Client: How does a small protein grip a site where a strand's backbone needs hydrogen-bond partners and a neighbouring helix mixes greasy and polar side chains? The target is an Lrp/AsnC family transcriptional regulator from Saccharopolyspora.

Its sequence: MAAQVELDVVDMRLLRALQEDARMTNRELAARAGIATSTCSDRLARLRDAGVMCGSAVRIEPSAVGRPLEAMLAVRVHPHRRPLVDPFVQHVLAQPETRHLYHLTGPDDFLIHVTVVDAGDLQRLVLDELTARDEVVMVHTHLIFHQWRGGPLMPPGAEG

My starting minibinder: SKLAELMKYQYNDPSVKPIATFDFEKEDLEDFMQLAEDLVERAKKDPKIKLAIYQTKDGNYRIKVFRVN

The two are predicted to dock like this:
């Protein structure tokens, strides 16, 4: 849960730059934003403390690590319940194939983005780890052919 | 053909709902056939697993998996 904070032009420049290259040093960021390095450090600390910046991590190409097949799994469960701390959610997040898990409104309760070795691995994951559970009614599997990442996340009106 | 043999799996009981579906675009025939072959092998080993393997009206491919008692 991020604290509400007003973002100014400097904050937006820092956030844009870091979303393009999270390895930029404070010196590089300060130069890019046109501010002193001490000011940059203070701004970054404030953004982190307010929860605006939630962390950073490297992205890995799934095919390069032996998981070239990607799918989106739509899962319906019964009884219909919201997961706060939930054995189903914990089980899904424990699977090494899981990239993202979403709890949704509508006819499906969850979407799970997975990366797997091949089609046999996909059917194993779906049947052995999902449909075998008593609460799982149905899993609808869609292969992902392509995916595109959108640009930096910015406040409305600040895209310029 | 291998595809025609796989598509002979046509479990059809309107009272039984599937537990899983797998959808493939027609361009993904290789992945579809690999999955279908794996599921057929599973169904041969587990008599509670039934399969419907077919081509949709749009020319795409679908596999439905059912668990029966």
């Amino acid at each position: 849960m991020a604290a509400q904070v007003e973002l100014d032009v400097v904050d937006m420049r820092l956030l844009r730059a870091l979303q393009e290259d999270a390895r930029m040093t404070n010196r590089e960021l300060a130069a890019r934003a046109g501010i002193a390095t001490s000011t940059c450090s203070d701004r970054l600390a404030r953004l982190r403390d307010a929860g605006v910046m939630c962390g950073s991590a490297v992205r890995i190409e799934p095919s390069a690590v032996g998981r070239p097949l990607e799918a989106m799994l739509a899962v319906r469960v019964h009884p219909h319940r919201r997961p706060l701390v939930d054995p189903f959610v914990q089980h899904v997040l424990a699977q090494p194939e899981t990239r993202h898990l979403y709890h949704l409104t509508g006819p499906d309760d969850f979407l799970i983005h997975v990366t797997v070795v091949d089609a046999g691995d996909l059917q194993r994951l779906v049947l052995d780890e999902l449909t075998a559970r008593d609460e799982v009614v149905m899993v609808h599997t869609h292969l992902i052919f392509h995916q595109w990442r959108g640009g930096p996340l910015m406040p409305p009106g600040a895209e310029g | 053909s291998k595809l025609a043999e796989l598509m002979k799996y046509q479990y059809n009981d309107p009272s039984v709902k599937p537990i899983a579906t797998f959808d493939f675009e027609k361009e993904d025939l290789e992945d579809f056939m690999q999955l279908a072959e794996d599921l057929v092998e599973r169904a041969k080993k587990d008599p509670k697993i039934k399969l419907a393997i077919y081509q949709t009206k749009d020319g795409n491919y679908r596999i439905k998996v059912f668990r029966v008692n």

Consultant: The binder pairs its first strand with target Val139 and Thr141, and lays its second helix along the target helix bearing Ala119, Gln123 and Leu127. All structures and outcomes here are computed predictions, not measurements. Each mutant builds on the best design so far, the template.

Client: Is binding worse or better with A20Y?

Consultant: Far worse, by prediction. Ala20, on the binder's first strand, only grazes target Val126, Leu127, Thr131, Met138 and Val139. With tyrosine, no reliable complex emerges, possibly because the ring lacks room.

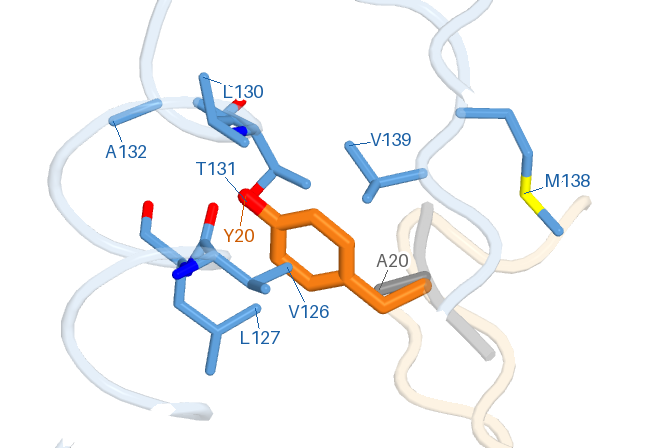
A20Y overlaid on the template's pose, old side chain gray and new orange, with target residues including Val126, Leu127 and Thr131 in blue. Each close-up shows one of several predicted models, with close polar atoms joined by dashes; the description keeps to bonds found in a majority of the models.

Client: Suppose I introduce L35F. What happens?

Consultant: Predicted binding stays about level, so leucine remains. On the binder's second helix, phenylalanine keeps leucine's contacts with target Ala119 and Gln123, reaches Leu122 and adds a backbone hydrogen bond to Gln123. Binder Phe22, Gln34 and Asp38 lose contacts, however, which may cancel the gain.

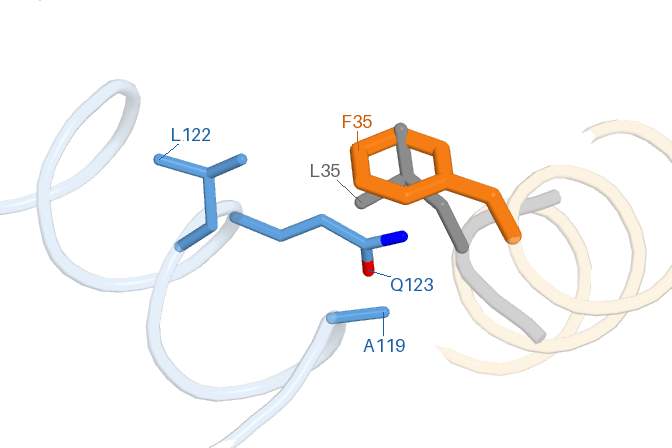
L35F beside target Ala119, Leu122 and Gln123.

Client: Following A20Y/L39N, how does the binder compare with the template?

Consultant: It is predicted to bind far worse, and cannot be placed with confidence. Binder Leu39 normally rests against target Gln123, but A20Y alone already causes a large loss, so asparagine's effect is unknown.

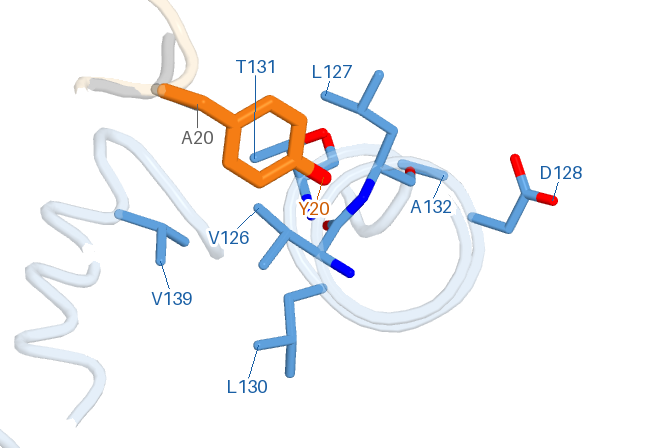
A20Y overlaid on the template's pose near target Val126, Leu127 and Asp128.

Client: Might T21I be expected to bind more poorly?

Consultant: No, it is expected to bind far better, and becomes the template. Isoleucine keeps threonine's backbone bonds to target Val139 and Thr141 and its packing against Met138 and His140, while giving up a hydrogen bond to His140. Binder Asp38 shifts from target Gly120 to Gln123. Isoleucine suits strands and probably covers the methionine better, though the contacts hardly explain so large a gain.

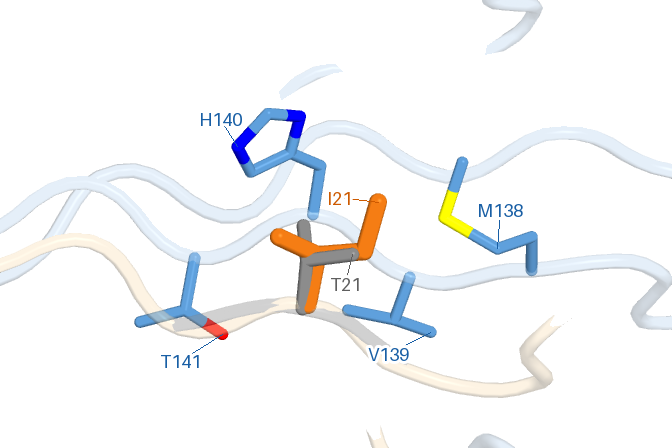
T21I beside target Met138, Val139, His140 and Thr141.

Client: If F22Y/L35P were made, would you call the binder stronger or weaker?

Consultant: Much weaker in the prediction, with no dependable pose. In the template, Phe22 meets target Gln123, Val126 and Thr141, and Leu35 meets Ala119 and Gln123. Proline could break the binder's helix, and tyrosine could bury an unpaired hydroxyl; either might be responsible.

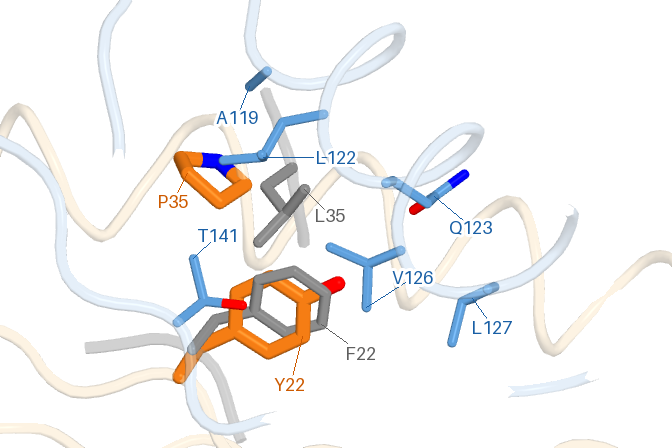
F22Y/L35P with target Ala119, Gln123, Val126 and Thr141.

Client: Is binding worse or better with A20L/R67M?

Consultant: Far worse, as modelled, and the binding position becomes uncertain. Leucine may crowd the space around binder Ala20, while methionine cannot replace the hydrogen bond from Arg67, on the binder's third strand, to the backbone of target Thr131. The effects cannot be separated.

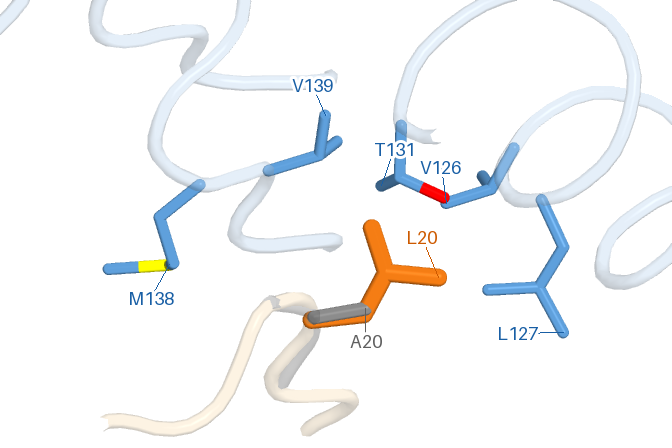
A20L overlaid on the template's pose near target Val126, Leu127 and Thr131.

Client: What happens if I introduce I19F/Q34K?

Consultant: Predicted binding decreases. Binder Phe19 preserves the strand pairing and adds target Leu127 to isoleucine's contact with Thr131. But binder Gln34 hydrogen-bonds to target Asp118 and packs against it and Ala119, whereas lysine merely brushes Ala119. Binder Arg67 also loses its bond to Thr131. These losses may outweigh the added packing.

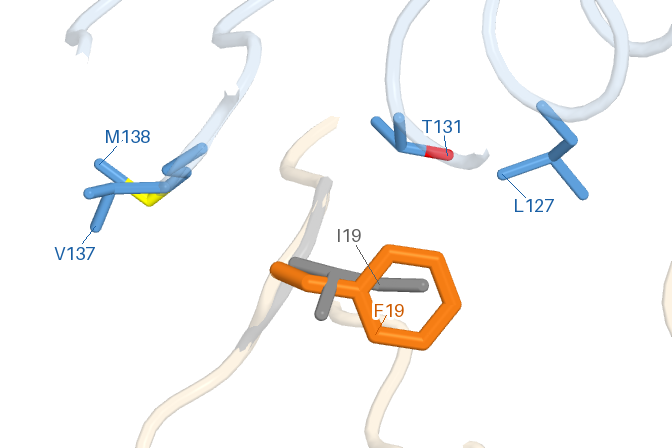
I19F near target Leu127, Thr131 and Met138.

Client: Following D31T/D38L, how does the binder compare?

Consultant: It is predicted to bind better, and becomes the template. On the binder's helix, Thr31 settles against target Leu69 and Leu143, which aspartate scarcely reaches. Leu38 packs against target Ala119, where Asp38 leaned on Gln123. Removing charges beside nonpolar surface plausibly helps, though neither mutation can take sole credit.

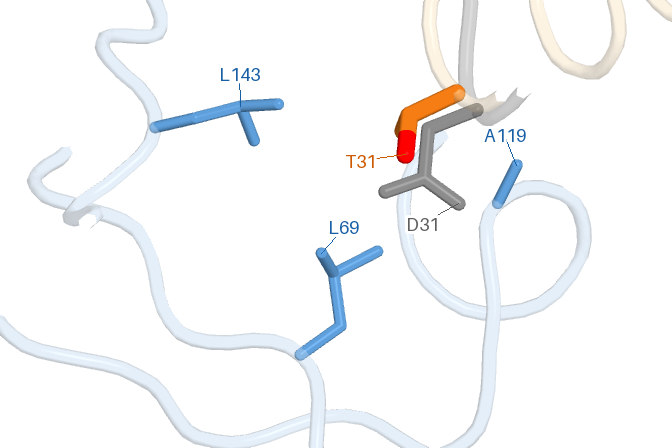
D31T near target Leu69, Ala119 and Leu143.

Client: Might I19F/T31I bind more poorly?

Consultant: No, predicted binding is similar, and the template stands. Binder Phe19 again adds contact with target Leu127, while Ile31 meets the same target leucines as threonine. The extra nonpolar bulk brings no evident net benefit.

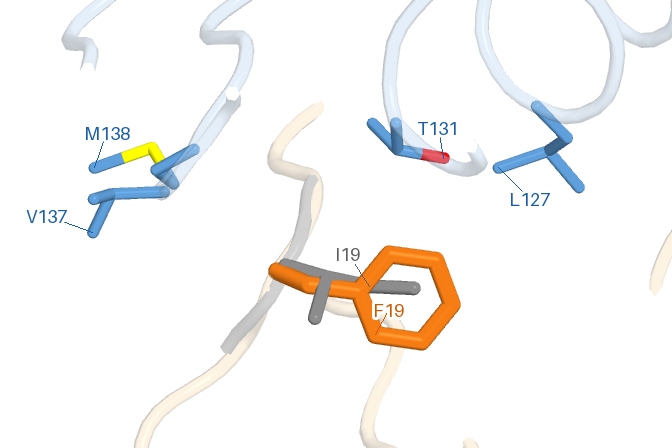
I19F beside target Leu127, Thr131 and Val137.

Client: Would A20Y make this template stronger or weaker?

Consultant: Much weaker, the prediction says. Alanine's light contacts with the target helix and strand again give way to an unreliable pose. The mutations elsewhere apparently make no room for the ring.

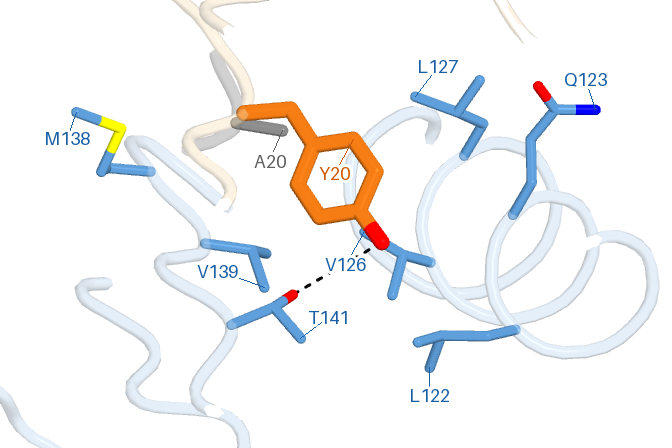
A20Y among target Val126, Leu127, Met138 and Val139.

Client: Is binding worse or better with Q34A?

Consultant: Neither; predicted binding is about unchanged, and glutamine stays. In this template binder Gln34 only skims target Ala119, as does alanine, so there seems little to lose.

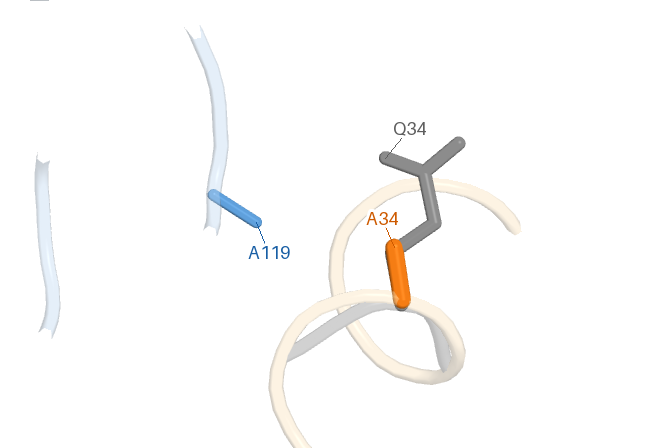
Q34A beside target Ala119.

Client: Suppose I introduce F22D/F24M?

Consultant: Predicted binding drops sharply, leaving no trustworthy pose. Binder Phe22 covers target Val126 and Thr141, and Phe24 covers Leu143. Aspartate would put charge against a largely nonpolar patch, and methionine replaces a rigid ring with a flexible chain. Both could contribute.

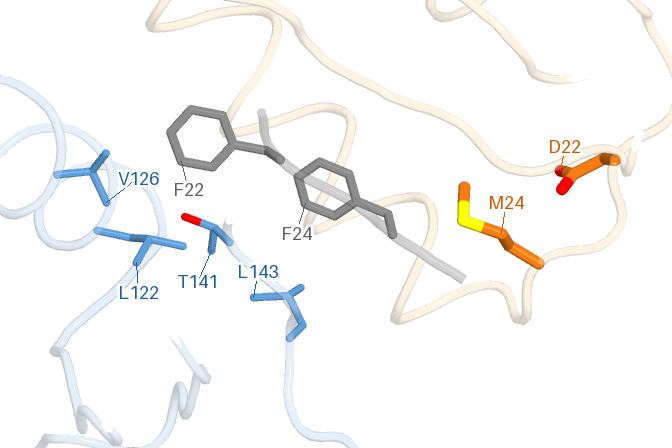
F22D/F24M overlaid on the template's pose near target Val126, Thr141 and Leu143.

Client: How does F22W/E25D compare with the template?

Consultant: It is predicted to bind worse. Tryptophan keeps phenylalanine's contacts with target Val126 and Thr141 and adds Leu127, while either acid at binder position 25 touches target Phe145. The contacts do not explain the decline; the larger ring may fit awkwardly.

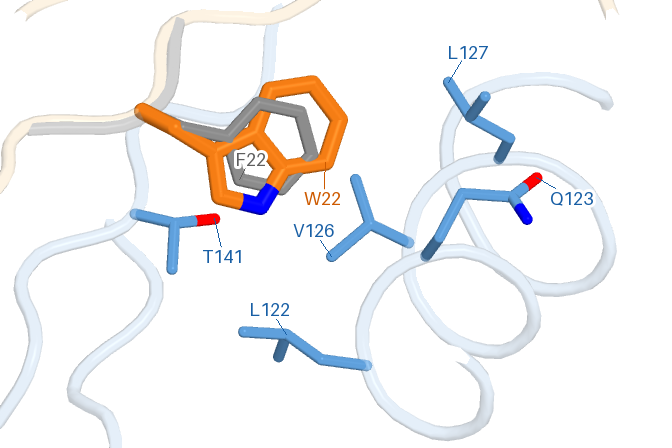
F22W near target Val126, Leu127 and Thr141.

Client: Might E25F/D28Q bind more poorly?

Consultant: No, it is expected to bind better, and becomes the template. Both binder loop positions still touch target Phe145, but Phe25 offers it an aromatic partner, and Gln28 hydrogen-bonds to the backbone of target Ile144. Binder Asp23 gains a backbone bond to target Leu143, although binder Ile19 and Thr31 lose some packing. Together, the mutations may secure this end of the paired strands.

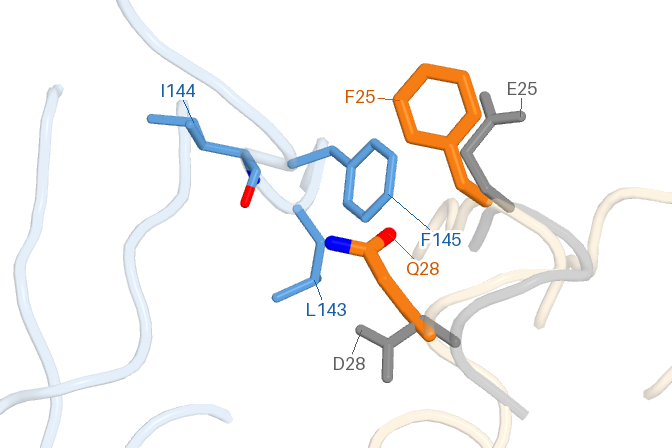
E25F/D28Q beside target Leu143, Ile144 and Phe145.

Client: Would A20I give a stronger or weaker binder?

Consultant: Weaker, by prediction. Isoleucine presses against target Val126, Leu127 and Thr131, which alanine only grazes, and binder Arg42 loses its packing on target Gln123. In a tight space, added contact may mean crowding.

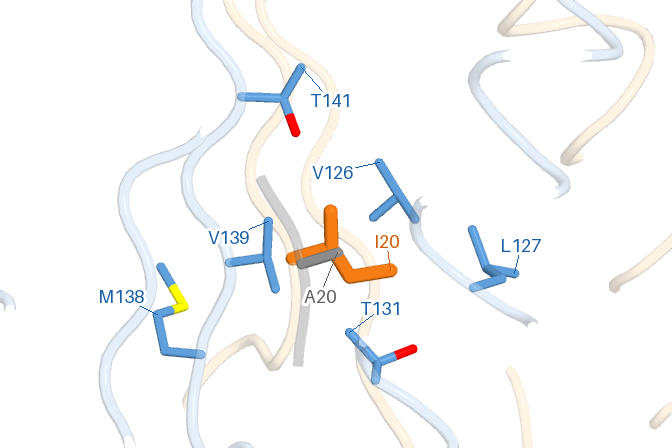
A20I among target Val126, Leu127 and Thr131.

Client: Is binding worse or better with I19T?

Consultant: Neither, as modelled, so isoleucine stays. Both residues make the same backbone hydrogen bond to target Val139. Binder Ile19 no longer packs against target Thr131 in this template, so its side chain probably matters little.

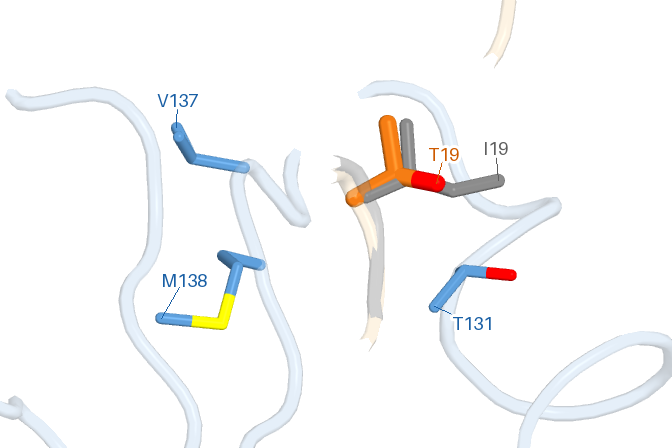
I19T near target Thr131, Val137 and Met138.

Client: What happens with E27W/R42M?

Consultant: Predicted binding decreases. Binder Arg42 hydrogen-bonds to target Gln123, forms a salt bridge with Asp128 and packs against Gln123 and Leu127; methionine retains only Leu127. Binder Trp27 touches target Phe145 as glutamate does, but neighbouring Gln28 loses its hold on Ile144 and Phe145. Either set of losses could matter.

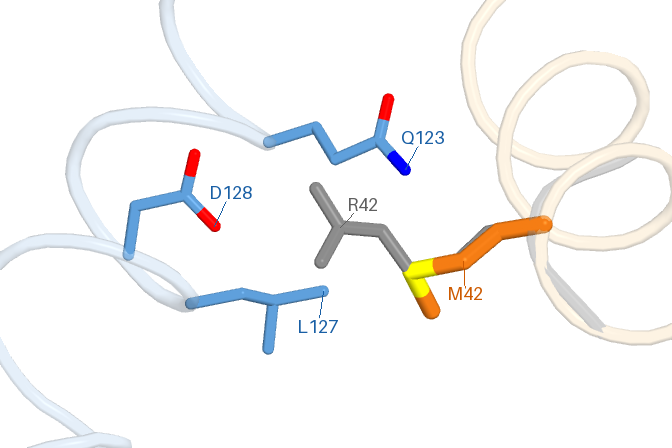
R42M beside target Gln123, Leu127 and Asp128.

Client: Following L35F/L38E, how does the binder compare?

Consultant: It is predicted to bind far worse. Binder Phe35 adds contacts with target Leu69 and Leu122, while Glu38 trades leucine's packing on target Ala119 for a hydrogen bond to the Gly120 backbone. Binder Phe22 and Glu27 lose packing, and Asp23 loses its backbone bond to target Leu143. L35F alone is neutral in the starting design, which casts suspicion on glutamate or the combination, though the template differs.

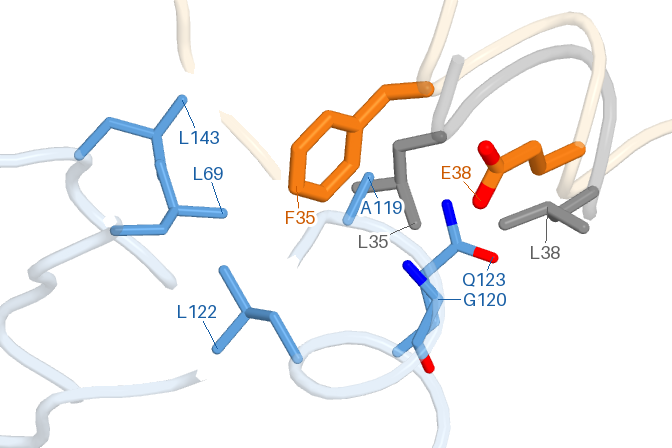
L35F/L38E near target Leu69, Ala119, Gly120 and Leu122.

Client: Which design comes out best overall?

Consultant: The one carrying T21I/E25F/D28Q/D31T/D38L. It is predicted to bind far better than the start, with a confidently modelled interface.

Its sequence: SKLAELMKYQYNDPSVKPIAIFDFFKEQLETFMQLAELLVERAKKDPKIKLAIYQTKDGNYRIKVFRVN

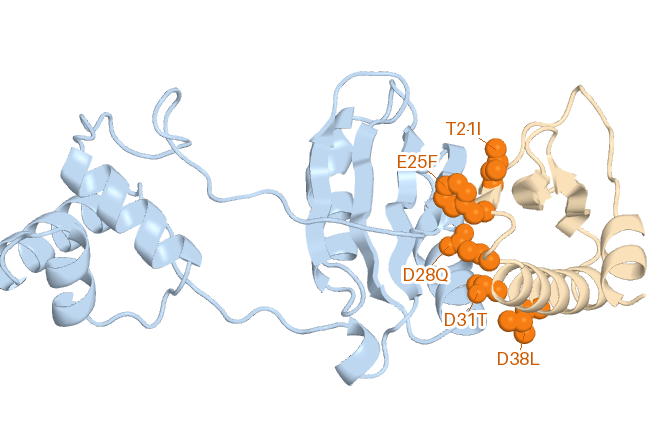
The final complex, target pale blue and binder pale orange, with side chains that differ from the start as orange spheres.

Client: So what does this target want from a binder?

Consultant: The predictions favor a strand whose positions 19, 21 and 23 pair with the backbone of target Val139, Thr141 and Leu143. Along it, they favor a small alanine at 20, isoleucine at 21 over target Met138 and His140, and phenylalanines at 22 and 24 against target Val126 and Leu143. In the binder's loop, aromatic Phe25 and hydrogen-bonding Gln28 jointly suit target Phe145 and Ile144. On its helix, the preferred set is uncharged Thr31, leucines at 35, 38 and 39, and Arg42 reaching target Gln123 and Asp128. Side chains at binder positions 19 and 34 appear more forgiving.

The clearest thing to avoid is bulk at binder position 20. Less certainly, because the evidence comes from paired mutations, the predictions also disfavor replacing Phe22 or Arg42, putting proline in the helix, and placing an acid at 38.